How does a small helical protein grip a surface that is both greasy and charged? This site on L-2-amino-thiazoline-4-carboxylic acid hydrolase from Clostridium mixes aliphatic and aromatic side chains with lysines, so a binder must cover nonpolar surface while accommodating positive charge. Every structure and outcome here is computed, and none has been confirmed by experiment.

The target sequence: MNYSDTNFKDLKSICTQKYGNEKGLCIYNKAEENFRKMKIEADYRNSDVIKWHMTKYIFPALAYYMSLLEYGFSTENAYKNILEETQKYAMIMKKKNQILGKIPFFYYLFKIGCKKVMNKNYPNEGWETEWIRYDNKEVHLNIKRCVYFEVTSQYGHPELCTVFCANDTTTFSGYLPKVKFERSGTIAEGKRFCDFHFKNN

The starting minibinder, 73 residues long: SRRRSDEIRFAIALLRQAIAFLRRQGLIDEQTYRRLDAMLDAMERSADDDDDDADDDAIAFLVDIIFGALEDL

Predicted structure:
Amino acid sequence: MNYSDTNFKDLKSICTQKYGNEKGLCIYNKAEENFRKMKIEADYRNSDVIKWHMTKYIFPALAYYMSLLEYGFSTENAYKNILEETQKYAMIMKKKNQILGKIPFFYYLFKIGCKKVMNKNYPNEGWETEWIRYDNKEVHLNIKRCVYFEVTSQYGHPELCTVFCANDTTTFSGYLPKVKFERSGTIAEGKRFCDFHFKNN
Amino acid sequence: SRRRSDEIRFAIALLRQAIAFLRRQGLIDEQTYRRLDAMLDAMERSADDDDDDADDDAIAFLVDIIFGALEDL
Repeated sequence: MNYSDTNFKDLKSICTQKYGNEKGLCIYNKAEENFRKMKIEADYRNSDVIKWHMTKYIFPALAYYMSLLEYGFSTENAYKNILEETQKYAMIMKKKNQILGKIPFFYYLFKIGCKKVMNKNYPNEGWETEWIRYDNKEVHLNIKRCVYFEVTSQYGHPELCTVFCANDTTTFSGYLPKVKFERSGTIAEGKRFCDFHFKNN
Repeated sequence: SRRRSDEIRFAIALLRQAIAFLRRQGLIDEQTYRRLDAMLDAMERSADDDDDDADDDAIAFLVDIIFGALEDL
């Protein structure tokens, strides 16, 4: 697996367009080297779902971020470049959620599937989920542990994790107006847990 | 239980509306729609069955397909 098999599939051309042919290729090649090393070192926790999150998203983002830093970008500028790429994907997911959100009685459909879909896609190898409220007015859960924060922290860059948190906000905003997503804090911001609220709006 | 059976029937009704909507929007083809609708018919026939885990797994499977139908857009 290389960058073309990830959520950053166009990174080579993006780098040459943004940073020039010579410098952009150097940044891309360093990102590819970082990504390869991360895959070799990885503990996938005996989980195909964790492996998917790591190889398709966390590692490609982190490897690119670290390459930008190694080429002298400030943390702010490196972060913005990662966020720009991840938001392209989040906007696609938002558009898909806008279509789903038009389904009649969508809150109730969301509610009947939410727990099972979340447990499948965010299993306990990577997340610790506490279900607080699950009724006709609100689905409320707390995330007490998150593999995205764990992995970014392992590589010394916990500050990058908020990029992925921002993707959740963008993605879930697509369910409006029938389902309103709210979150007041995240582990990546220093809170004890991420509070997720999906309100029947 | 009767309450659980009513919950399953309500879920089936929601899922039927969802797949009909997706079919009308052209987001799933007729073949996929007929397969999903047949699964819902089977669930409805067994709705009074007390096997709650099988019903929950079937519901989750159908919701996952509905939410996943848009992955190729």

The binder meets the target with helices 1 and 3. Each candidate makes one mutation in the current lead, initially this starting design, and is compared with it.

## Candidate 1: E71→N

Q: Binder E71, in helix 3, hydrogen bonds to target K96 through backbone. What does E71→N do?

A: Predicted binding is unchanged. N71 keeps the bond, which probably needs no particular side chain. Binder Q17 gains packing and a backbone hydrogen bond with target P104, but the lead stays.

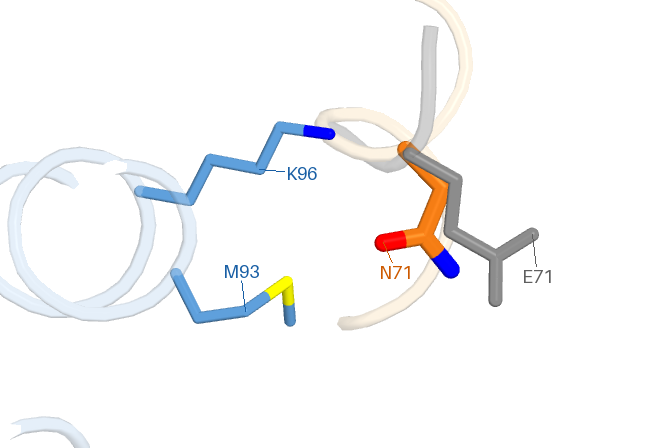
E71→N near target M93 and K96, with the old side chain gray, the new one orange and target residues blue. In every panel, a dashed line is a polar contact in that particular model; only those that persist from model to model count as bonds in the text.

## Candidate 2: F21→T

Q: In helix 1, F21 rests against target K102, I103 and P104. How does F21→T fare?

A: It reduces predicted binding. T21 loses P104, and although some contacts form elsewhere, binder L14 leaves target F105. Threonine is probably too small to cover this loop edge.

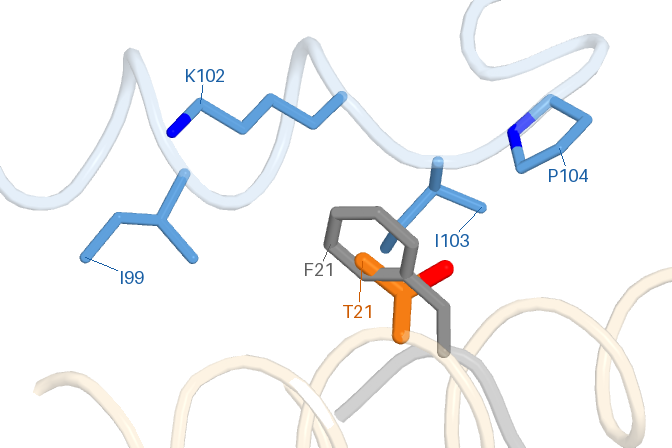
F21→T beside target I99, K102, I103 and P104.

## Candidate 3: L73→E

Q: The binder's terminal L73 only grazes target K96 and I99. What follows from L73→E?

A: Predicted binding holds level. E73 merely brushes K96, apparently too loosely for the opposite charges to help.

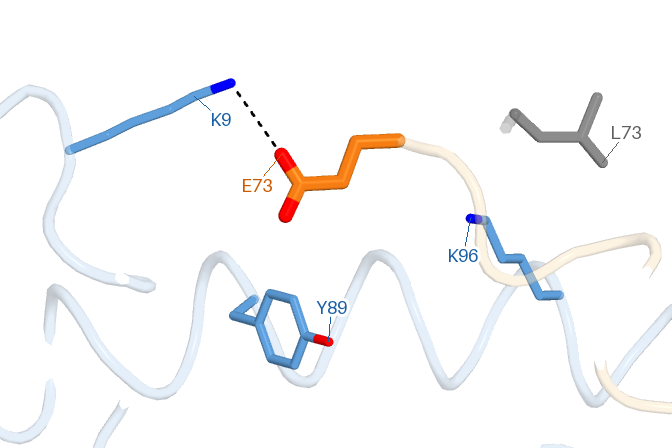
L73→E with target K9, Y89 and K96, the old binder overlaid on the new pose.

## Candidate 4: L73→F

Q: And L73→F, which replaces that glancing leucine with a ring?

A: There is no real change in predicted binding. F73 does settle against target K96 and I99, but contact from a presumably mobile chain end seems worth little.

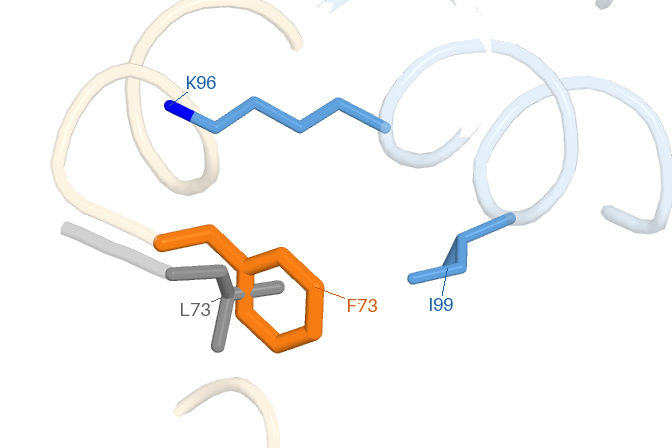
L73→F beside target K96 and I99.

## Candidate 5: D72→E

Q: D72, in the binder's tail, makes only slight contact with target K96. What does D72→E bring?

A: Predicted binding stays about the same. The longer acid still only skims K96, suggesting a peripheral position.

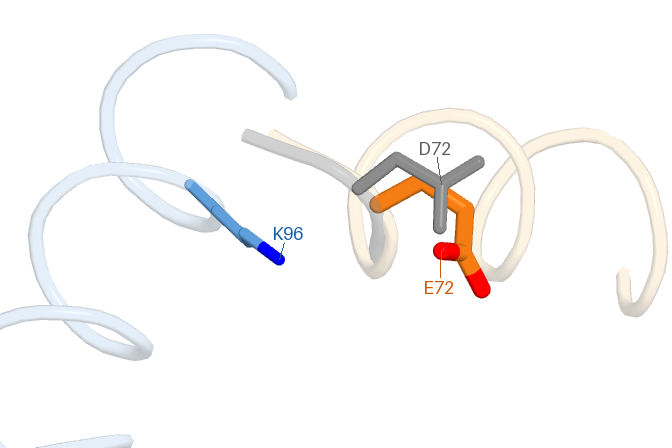
D72→E near target K96.

## Candidate 6: Q17→Y

Q: Q17, in helix 1, lightly touches target P104 and F105. What happens with Q17→Y?

A: Predicted binding is greatly reduced, and no reliable bound arrangement emerges. The stiff ring may not fit beside this loop, though that remains a guess.

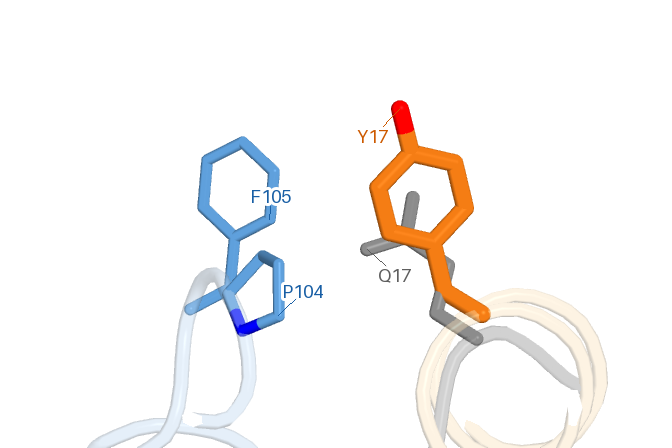
Q17→Y near target P104 and F105.

## Candidate 7: F67→S

Q: F67, in helix 3, lies against target L100 and F106. What is the effect of F67→S?

A: Predicted binding is reduced. S67 keeps no consistent target contact, and binder L70 stops packing against target K96. A small polar group likely leaves this hydrophobic patch uncovered.

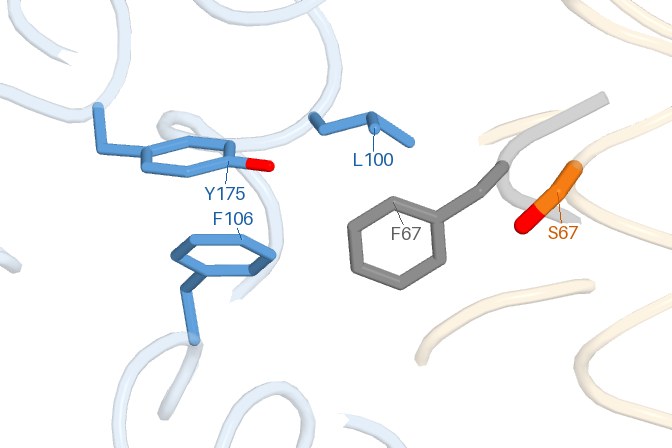
F67→S with target L100, F106 and Y175.

## Candidate 8: L14→I

Q: L14, in helix 1, contacts target F105, Y108 and I112. Does the isomeric swap L14→I matter?

A: Predicted binding is greatly improved, making this the current lead. I14 keeps those partners and adds L109. Binder A18 and I66 also reach target L109 as L15 leaves it, and binder I59 meets target K116. Branching nearer the backbone may let both helices seat more snugly.

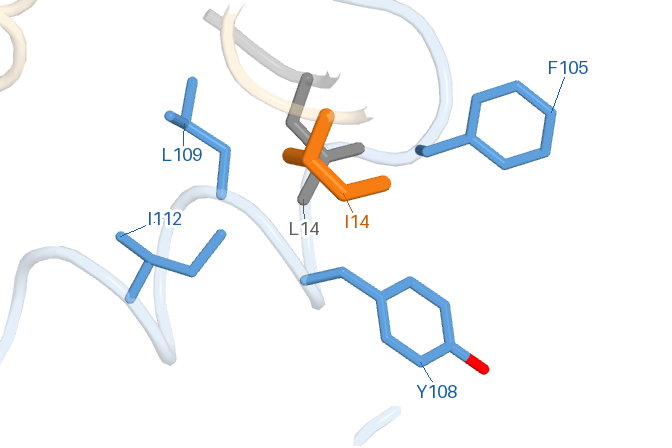
L14→I among target F105, Y108, L109 and I112.

## Candidate 9: F67→L

Q: Binder F67 now touches target L100, F106 and L109. How does F67→L compare?

A: A large reduction in predicted binding follows. L67 retains only L100, and the contacts just gained by binder A18, I59 and I66 vanish, although D57 forms a salt bridge with target K116. Given the serine result too, this position seems to need the ring's breadth as well as its hydrophobicity.

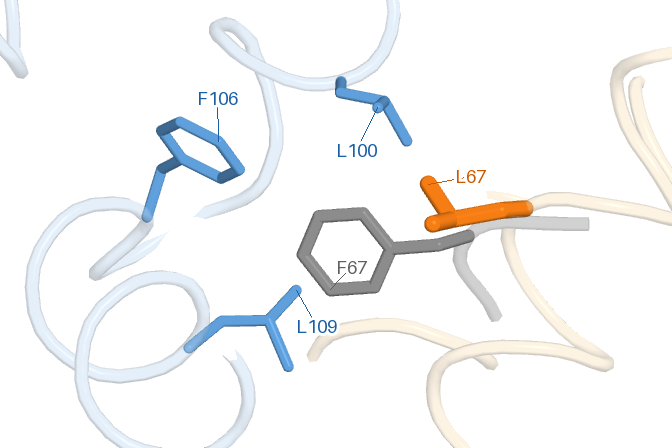
F67→L with target L100, F106 and L109.

## Candidate 10: I59→T

Q: I59, in helix 3, leans on target K116. What comes of I59→T?

A: The mutation reduces predicted binding. T59 still touches K116, but binder I66 loses target L109. The smaller, more polar residue may support the helix's placement less well.

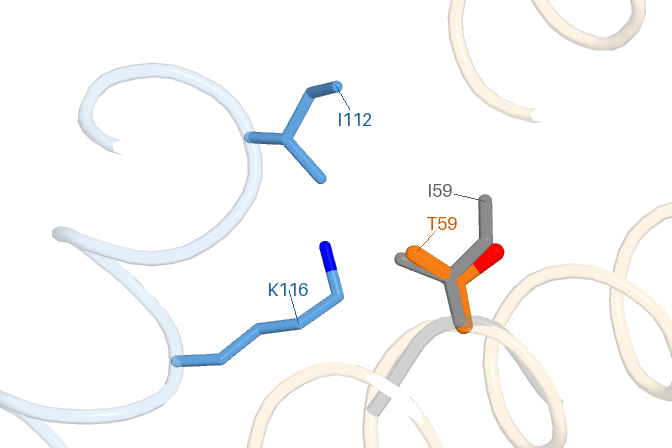
I59→T near target I112 and K116.

## Candidate 11: A11→W

Q: A11, in helix 1, sits against target I112. What does A11→W do there?

A: Predicted binding is sharply reduced, and the binder's placement becomes uncertain. Where a methyl group already meets the target, an indole probably has no room.

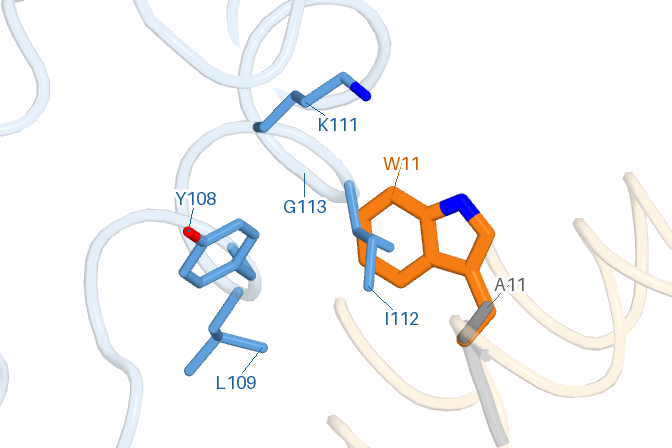
A11→W with target Y108, L109, K111, I112 and G113, the variant overlaid on the earlier pose.

## Candidate 12: D64→Y

Q: D64, in helix 3, forms a salt bridge with target K120. What about D64→Y?

A: This greatly reduces predicted binding. Y64 lies against K120 without pairing its charge, and binder A18, I59 and I66 lose contacts. The salt bridge plausibly helps hold the whole interface in register.

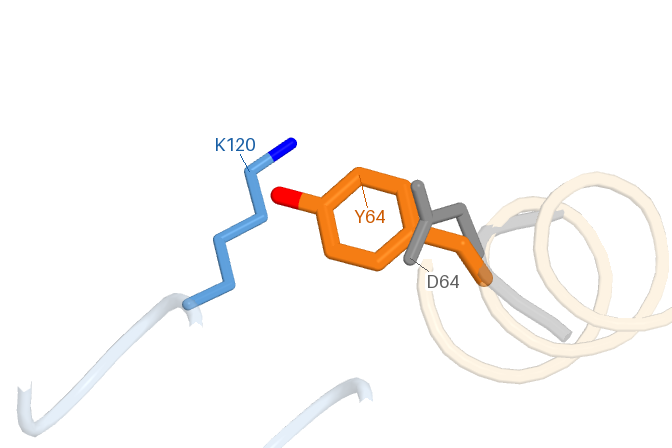
D64→Y beside target K120.

## Candidate 13: L70→V

Q: L70, late in helix 3, touches target K96, I99 and L100. How does L70→V turn out?

A: Predicted binding is improved, and this becomes the current lead. V70 keeps the same partners, while binder I59 loses target K116 and binder F67 loses target F106. The contacts do not explain the gain, though a compact residue may fit more easily.

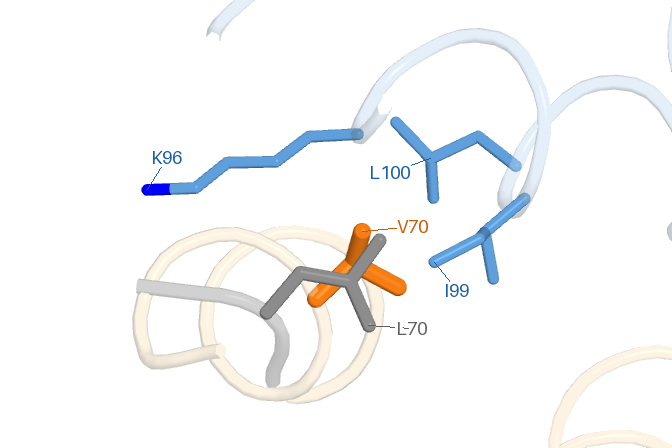
L70→V with target K96, I99 and L100.

## Candidate 14: A18→L

Q: A18, in helix 1, nestles against target L109. What follows from A18→L?

A: Predicted binding is reduced severely, with no trustworthy placement for the binder. Leucine suits the chemistry but likely crowds a closely packed spot.

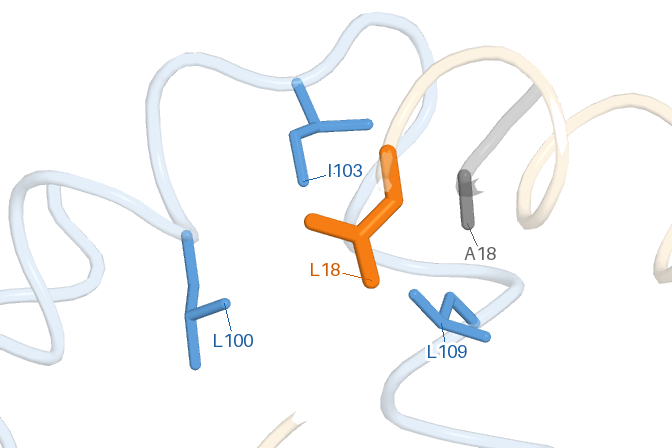
A18→L with target L100, I103 and L109.

## Candidate 15: F21→W

Q: Binder F21 still covers target K102, I103 and P104. What does F21→W change?

A: Predicted binding is essentially unchanged, so F21 stays. W21 touches the same residues. Either ring apparently spans the surface that threonine could not.

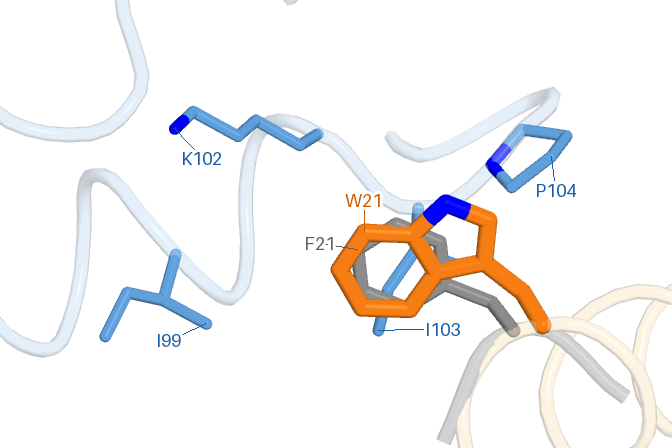
F21→W beside target I99, K102, I103 and P104.

## Candidate 16: A60→D

Q: A60, in helix 3, contacts target K116. What is the result of A60→D?

A: It improves predicted binding and gives a new lead. D60 packs against K116, and binder F67 regains target F106. Negative charge near the lysine probably helps, although D60 itself shows no salt bridge.

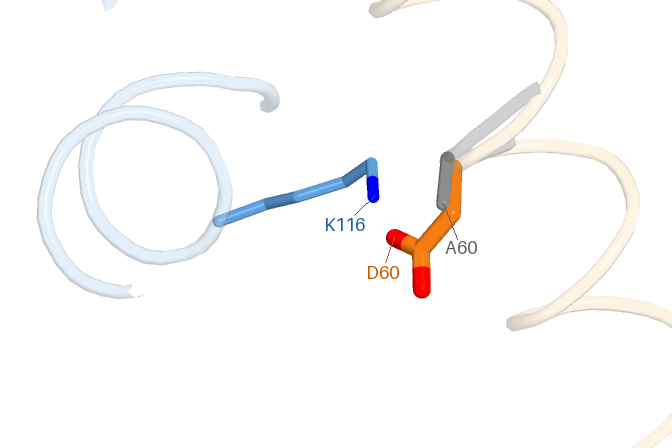
A60→D beside target K116.

## Candidate 17: V70→W

Q: Binder V70 rests on target K96, I99 and L100. How does V70→W fare?

A: Predicted binding is much reduced. W70 finds no lasting target contact, and binder E71 loses its hydrogen bond to target K96, while A11 and I59 gain contacts elsewhere. With valine preferred to leucine as well, this spot seems to have limited room.

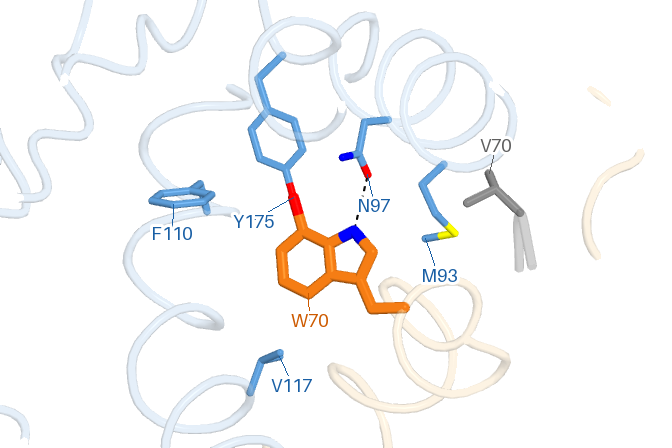
V70→W with target M93, N97, F110, V117 and Y175, the old binder overlaid on the new pose.

## What this target wants

The best design is candidate 16, which carries L14→I, L70→V and A60→D. Its predicted binding is greatly improved over the start, and its interface is modelled with confidence.

The final sequence: SRRRSDEIRFAIAILRQAIAFLRRQGLIDEQTYRRLDAMLDAMERSADDDDDDADDDAIDFLVDIIFGAVEDL

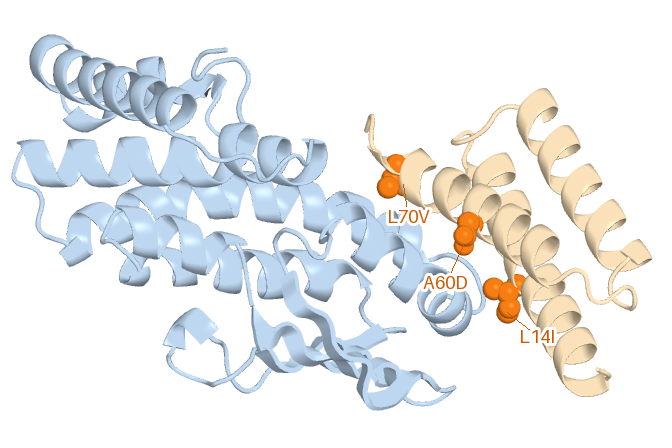
The whole final complex, with the target pale blue, the binder pale orange and side chains that differ from the start as orange spheres.

The predictions favor a closely fitted hydrophobic center around target L109, met by binder I14, A18, I66 and F67. Isoleucine suits position 14, phenylalanine lets position 67 span target L100, F106 and L109, and compact valine suits position 70. Position 21 does well with an aromatic ring over target K102, I103 and P104, and position 59 prefers isoleucine to threonine. Toward the lysines, the predictions favor aspartate at binder positions 60 and 64, with D64 bridging target K116 and K120 in the final model.

They argue against bulky replacements at binder positions 11, 17, 18 and 70, against shrinking the rings at 21 and 67, and against trading the acid at 64 for tyrosine. The mutations tried at positions 71 to 73 make little predicted difference.